# Tuning a minibinder against the glutamate mutase sigma subunit

The target is the sigma subunit of glutamate mutase from Alphaproteobacteria, the component of the enzyme that holds its vitamin B12 cofactor.

Target sequence, which may cover only one domain: MVDNAALPRATGAAINKTLITGVIGSDTHIVGNRILSIALENAGFKVIALGALTPAADFIKAAIETAADAILVSSLYGLGELDCRGFREQCIEAGLDDILLYVGGNLVVGKRSWEETERTFLGMGFDRAFPPGTRTDAVIDALNCDFTTRSALVSST

The starting design is a helical minibinder of 63 residues: SKWRRFFELLEKFQRGEGNRAEKEEFEDLMLSLLREDPRAADYAIPFLQAVDAFEERERRRAQ

Predicted complex (target, then binder):
């Protein structure tokens, strides 16, 4: 038996993509974001890791300067909705109208369900939101999927 | 080896033991292993759970 999924990698349309990562706040969130950034590099992505305490403007500036293909935001416990409000609009204002935009971390507030939390972040204009405990290979699989989908849409136009 | 020490610390923190210096060593080992051996990513979740549990215990002790 061949185990082709042993090491997640960028495949197809996702090859050579540049990703911006960053986080605001907690020591726990910064270590998780650093793990994600290394896993993305190991998968073959070019990663620009901004580290902690990164406002939306810094993500967007880095994305412009590097011609990044996606922005992956890690968010503070309980503050994600406030920190992420208006993020897509700022991307649009900067000419990054359709940049792939993910959010993860400790996004759930109080006793809200994950489904309610996910709807909130998608409603803000994120392409995906990831629950706590999401494996890095799941994020890599999502990137492969979304870059493939975008490549197919471009080809059909 | 780094893997041997990593699993020693993982087991220690999973038992509810360990101190702040060992937590910092544990974090450094996780990141170092990820750069050397991408399969280290399979241990990211149990690693983060163990570190979160340590920080929760430290917060309770500080009260």

The site centers on a helical stretch of the target that presents V31, G32, R34, I35, I38, E41 and N42. Nearby are L7, in a loop near the start of the chain, and the segment from G133 to T136. The binder faces this surface with its second and third helices.

All structures here are computer models, and every effect on binding is an estimate that no experiment has tested. Each trial alters the best design so far and is compared with it. Changes are always made in the binder.

## 1. F47M

F47M, in the third helix, is predicted to be helpful. The original phenylalanine rests against the target's V31 and I35, whereas methionine only grazes I35. Meanwhile, the binder's I45 gains a contact with the target's G133.

The changed residue thus touches less of the target, yet the design improves. One possible reading is that replacing a rigid ring with a flexible chain lets the third helix settle more comfortably. F47M is carried forward.

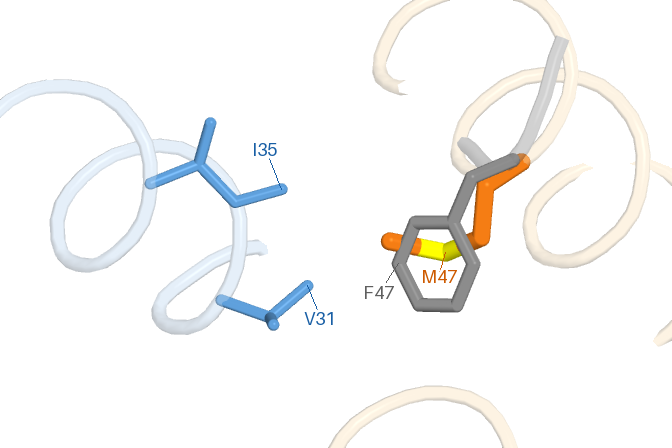
F47M beside target residues V31 and I35, with the old side chain in gray, the new one in orange and the target's residues in blue. Only one of the repeated predictions is pictured each time, with dashes for its possible hydrogen bonds; the description keeps to bonds found in a majority of the models.

## 2. L34A

L34A, in the second helix, comes out far behind in the prediction. Leucine lies against the target's I35 and I38, and its backbone forms a hydrogen bond with the target's N42. With alanine, the model cannot place the binder reliably.

Alanine keeps the backbone groups and suits a helix well, so the likely problem is the missing nonpolar surface: a methyl group cannot cover the two isoleucines as leucine does. L34 stays.

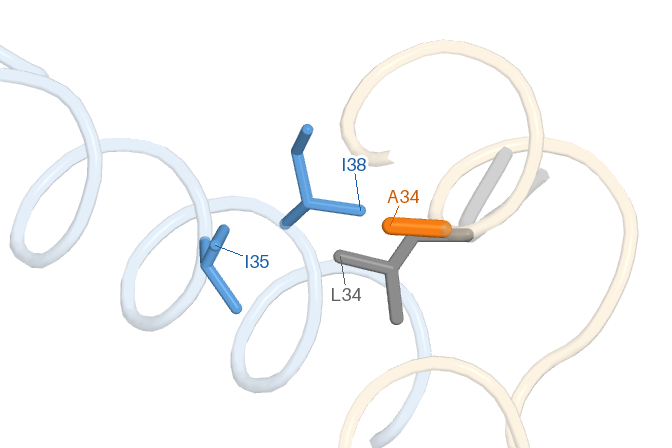
L34A with target residues I35 and I38.

## 3. I45V

The prediction puts I45V, in the third helix, ahead. Isoleucine touches the target's G133 and R135, and valine, shorter by one carbon, touches the same residues.

The contacts alone do not explain the gain. Perhaps the smaller side chain fits more easily against this loop while still meeting the nonpolar stem of the arginine. I45V joins F47M in the best design so far.

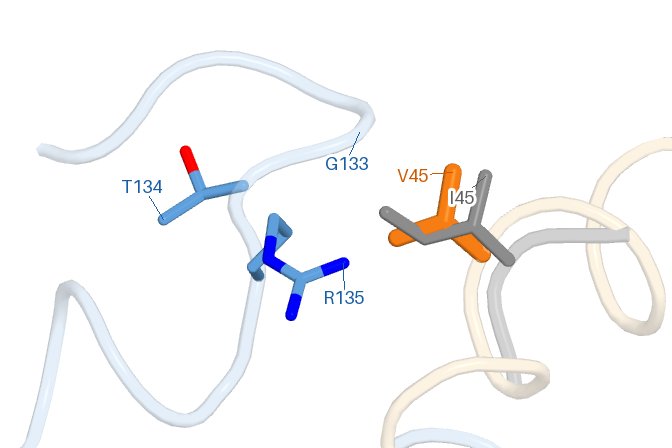
I45V next to target residues G133, T134 and R135.

## 4. L34F and A44L

Together, L34F in the second helix and A44L in the third are predicted to be very harmful. Before the changes, the binder's L34 and A44 both touch the target's I35, with L34 also reaching I38. Afterward, no dependable binding arrangement emerges.

Both changes add bulk around the same target side chain, so crowding is a reasonable inference. This trial cannot tell us how much each contributes, and neither is kept.

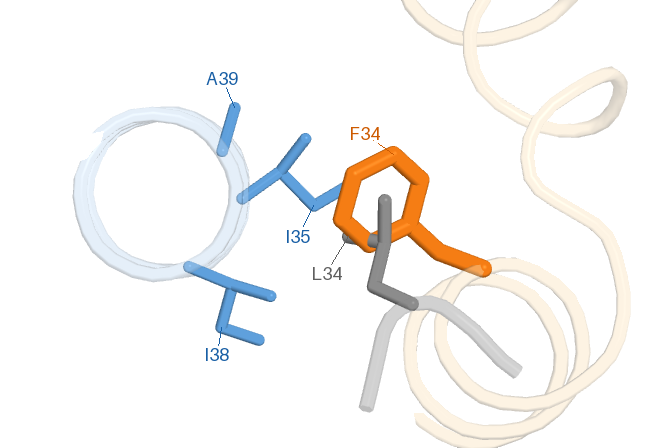
L34F with target residues I35, I38 and A39.

## 5. L34Y

L34Y on its own falls far behind in the prediction. Tyrosine keeps leucine's contacts with the target's I35 and I38, reaches A39 and forms a hydrogen bond with T136, but the backbone hydrogen bond to N42 disappears.

The effects spread. The binder's L48 gains contact with the target's V31, while the binder's L31, P38 and R39 lose touch with the target's I38, N42 and L7, respectively. The large ring appears to shift the binder on the site, showing how an attractive new hydrogen bond can come at the expense of the surrounding fit. Leucine is retained.

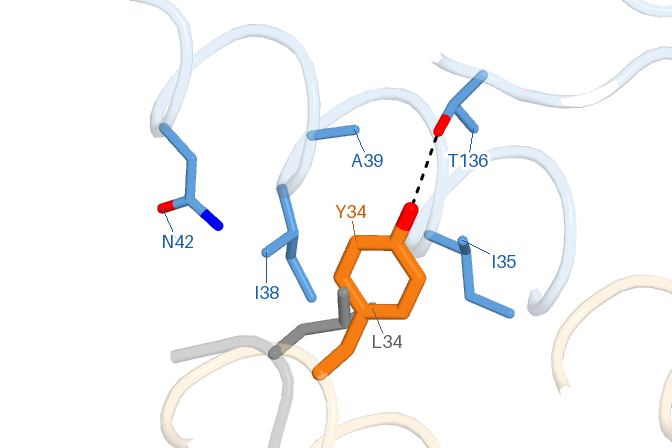
L34Y among target residues I35, I38, A39, N42 and T136.

## 6. F26L and V51L

F26L in the second helix, combined with V51L in the third, is predicted to be helpful. Neither position makes a consistent contact with the target, before or after, so direct contacts offer no explanation.

Leucine favors helices more than valine does, and the pair might improve how the binder's own helices fit together. That is conjecture, and neither change can take the credit alone. Both are carried forward.

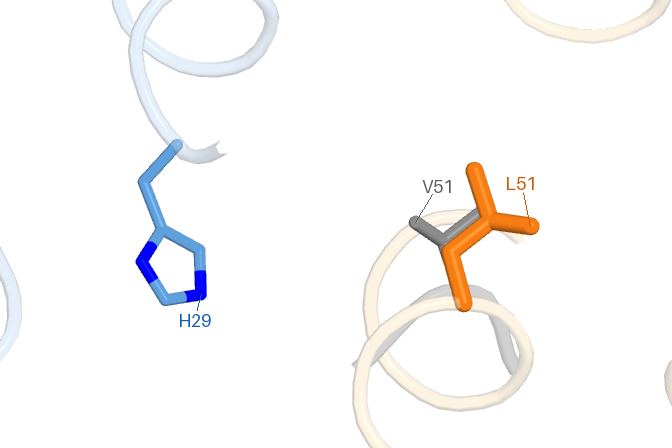
V51L with the target's H29.

## 7. L31R and D42A

Pairing L31R in the second helix with D42A in the third leaves the design far behind in the prediction. The binder's L31 nestles among the target's V31, R34, I35 and I38, while its D42 forms a salt bridge with the target's R135. The variant has no trustworthy modeled position on the target.

Arginine brings a positive charge to a largely nonpolar patch, beside a target arginine, and alanine removes the charge that pairs with R135. Either could account for the result. Both changes are dropped.

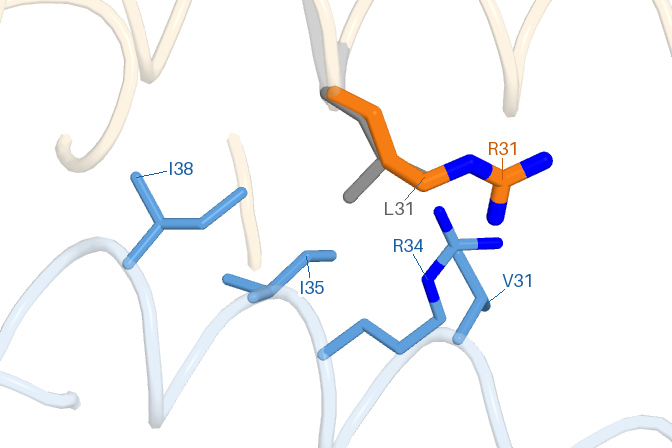
L31R, with the variant laid onto the earlier design's pose, near target residues V31, R34, I35 and I38.

## 8. S32Q

S32Q, in the second helix, is predicted to be harmless, with no clear benefit. Neither serine nor glutamine engages the target in a sustained way. Although this position sits right beside the binder's L31, neighboring residues in a helix point about 100 degrees apart, so one can lie in the interface while the next faces elsewhere. The best design so far keeps serine.

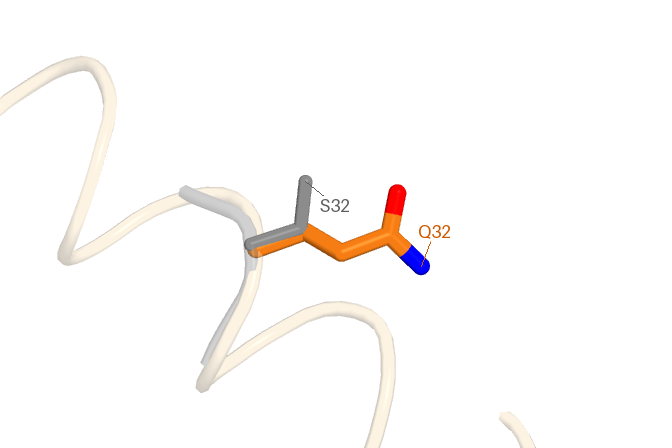
S32Q, with no target residue close enough to be drawn.

## 9. E27M

The prediction for E27M, in the second helix, is strongly harmful. Glutamate leans against the target's V31, and with methionine the model no longer settles on a convincing complex.

A nonpolar side chain might seem the better partner for valine, and this contact does not explain the loss. Glutamate may suit the edge of the interface because its carbon stem can touch V31 while its charged tip stays in water. E27 remains.

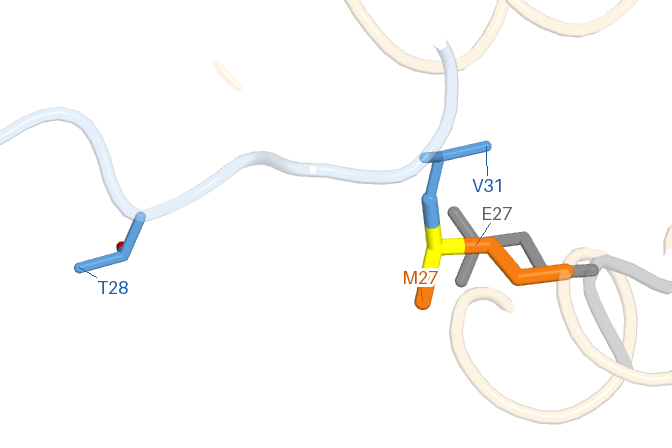
E27M near target residues T28 and V31.

## 10. E8Q

E8Q, in the first helix, comes out about level in the prediction. The change removes a negative charge while preserving size and polarity, and neither residue has a lasting contact with the target. That charge seems to matter little this far from the site. The change is not adopted.

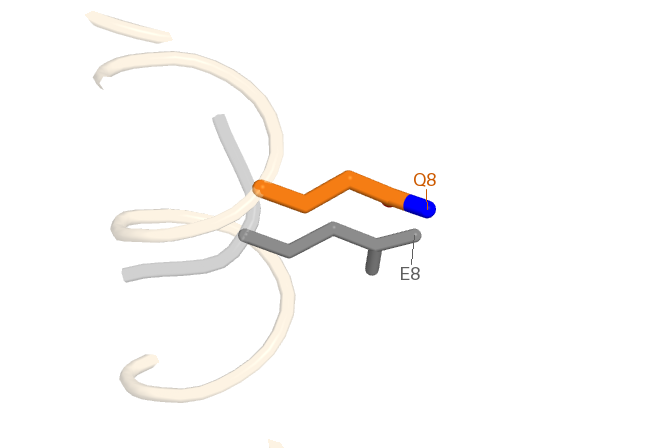
E8Q, which has no target residue near enough to show.

## 11. L34I and D52T

L34I in the second helix, made with D52T in the third, comes out behind in the prediction. Isoleucine preserves the contact with the target's I38 and the backbone hydrogen bond to N42, but loses leucine's contact with I35. The binder's position 52 has no regular target partner as either aspartate or threonine.

Isoleucine is the same size as leucine but branches closer to the backbone, which may keep it from spanning both target isoleucines. Threonine, a poor helix former, could also contribute. Neither change is kept.

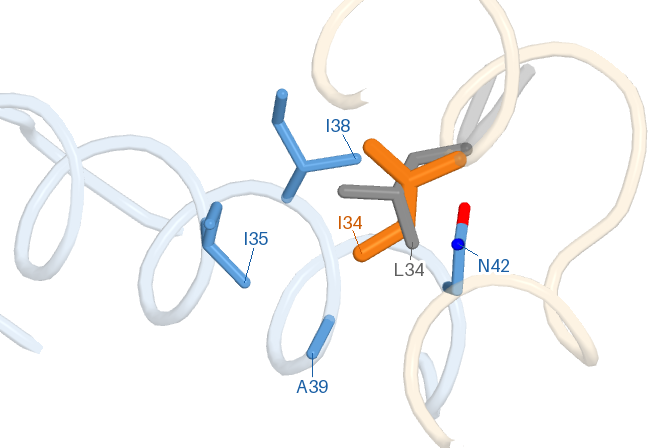
L34I with target residues I35, I38, A39 and N42.

## 12. E8Q and S32Q

Combining E8Q in the first helix with S32Q in the second is predicted to be harmless, leaving the design about where it was. Both positions remain out of regular contact with the target. The two changes are as neutral together as they are apart, and the best design so far is unchanged.

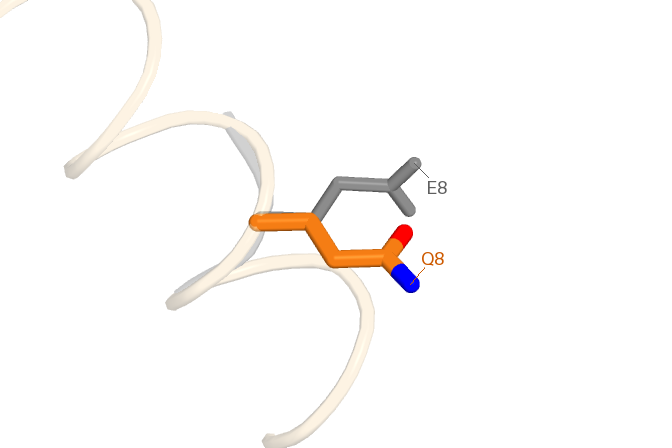
E8Q in the double variant, with no target residue within drawing range.

## 13. L34I and D52Y

L34I in the second helix with D52Y in the third is predicted to be very harmful. Isoleucine touches the target's I38 but loses both the I35 contact and the hydrogen bond to N42. Tyrosine reaches the target's H29, a contact that aspartate lacks, while the binder's L31 and L48 both lose their hold on the target's I35.

This variant differs from that of trial 11 only at position 52, so tyrosine appears less suitable than threonine alongside L34I. Its contact at the margin may tilt the binder away from the central patch. Both changes are set aside.

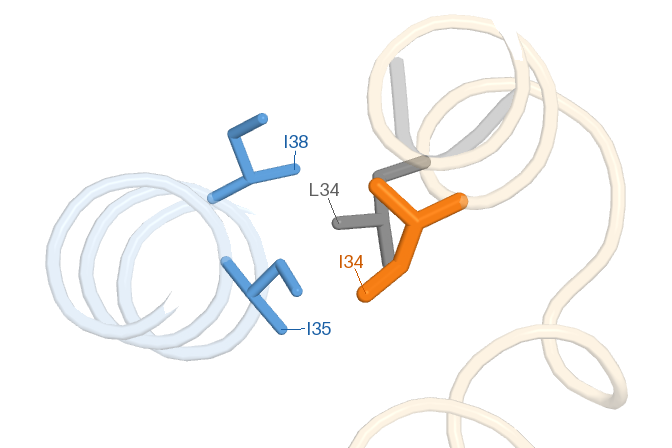
L34I beside target residues I35 and I38.

## 14. V45P

With V45P, in the third helix, the design drops far behind in the prediction. Valine sits against the target's G133 and R135, whereas proline loses G133 and only brushes R135.

Proline's side chain curls back onto its own backbone and cannot project as valine or isoleucine does. It also lacks a backbone NH and here directly precedes the binder's P46, so it may distort the helix. V45 stays.

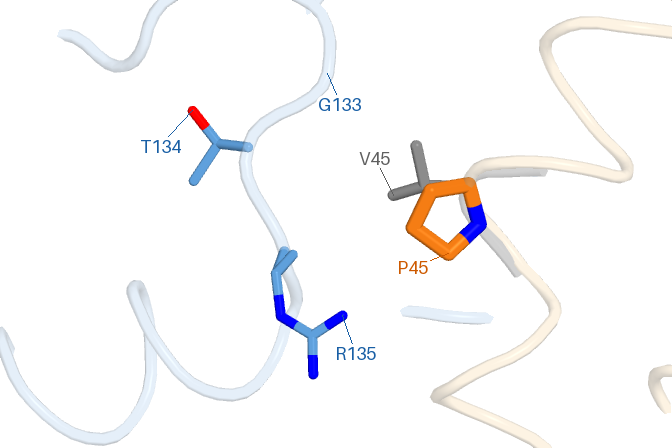
V45P next to target residues G133, T134 and R135.

## 15. L48V and E55S

L48V and E55S, both in the third helix, are together predicted to be highly harmful. Leucine contacts the target's G32 and I35, but valine makes only a glancing contact with I35. The binder's position 55 has no consistent target contact in either form.

Glycine has no side chain, so a partner must reach in to meet it, and valine is probably too short. Both replacements also favor helices less than the originals, so the loss cannot be assigned to L48V alone. Neither is carried forward.

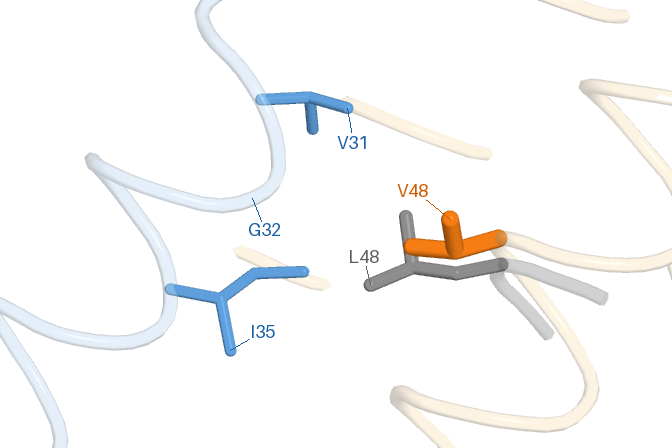
L48V with target residues V31, G32 and I35.

## 16. R35N

R35N, in the second helix, ends up far behind in the prediction. The binder's arginine lays its stem against the target's I38 and forms a salt bridge with the target's E41. With asparagine, the binder's placement becomes uncertain.

Short and uncharged, asparagine is poorly equipped for either role, which plausibly explains the size of the loss. R35 is retained.

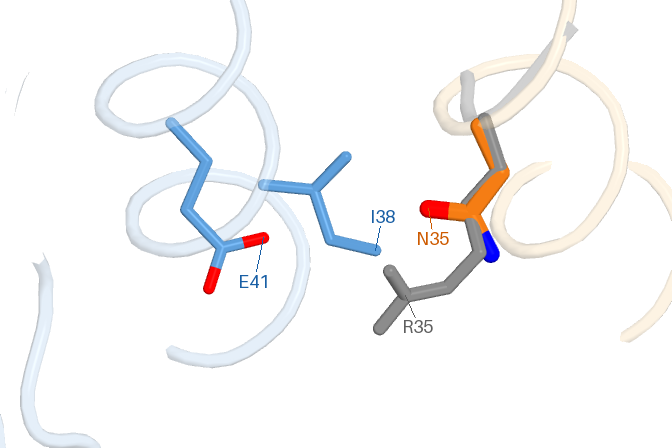
R35N, with the variant laid onto the earlier design's pose, near target residues I38 and E41.

## The final design

The best design overall comes from trial 6 and carries F26L, I45V, F47M and V51L. It comes out far ahead of the starting design in the prediction, and its interface is modeled with confidence.

Final sequence: SKWRRFFELLEKFQRGEGNRAEKEELEDLMLSLLREDPRAADYAVPMLQALDAFEERERRRAQ

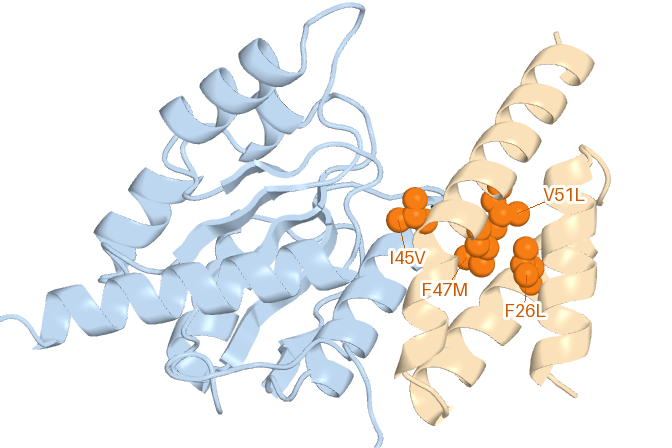
The whole final complex, with the target in pale blue, the binder in pale orange and the side chains that differ from the start as orange spheres.

## What this target wants from a binder

The predictions favor close nonpolar coverage of the target's I35 and its neighbors V31, G32 and I38, supplied by the binder's M30, L31, L34, A44 and L48. Position 34 has the strongest evidence: leucine beats alanine and tyrosine, as well as every combination containing phenylalanine or isoleucine. The case for leucine at 31 and 48 and alanine at 44 rests on paired changes, and M30 is untested.

Around this patch, the predictions favor a long, positive side chain at binder position 35, facing the target's E41, and glutamate over methionine at 27. The binder's D42 pairs with the target's R135, though its contribution is never isolated. The binder's L34 backbone and P38 meet the target's N42. Modest trimming is favored in the third helix, with valine at 45 against the target's G133 and R135, and methionine in place of phenylalanine at 47. Away from direct contact, leucines at 26 and 51 help as a pair, while glutamines at 8 and 32 make little difference.

The predictions argue against shrinking or enlarging the binder's L34, placing proline at 45, or giving up the reach and charge of its R35. They also caution against gaining a peripheral contact at the cost of the fit around the target's I35, I38 and N42.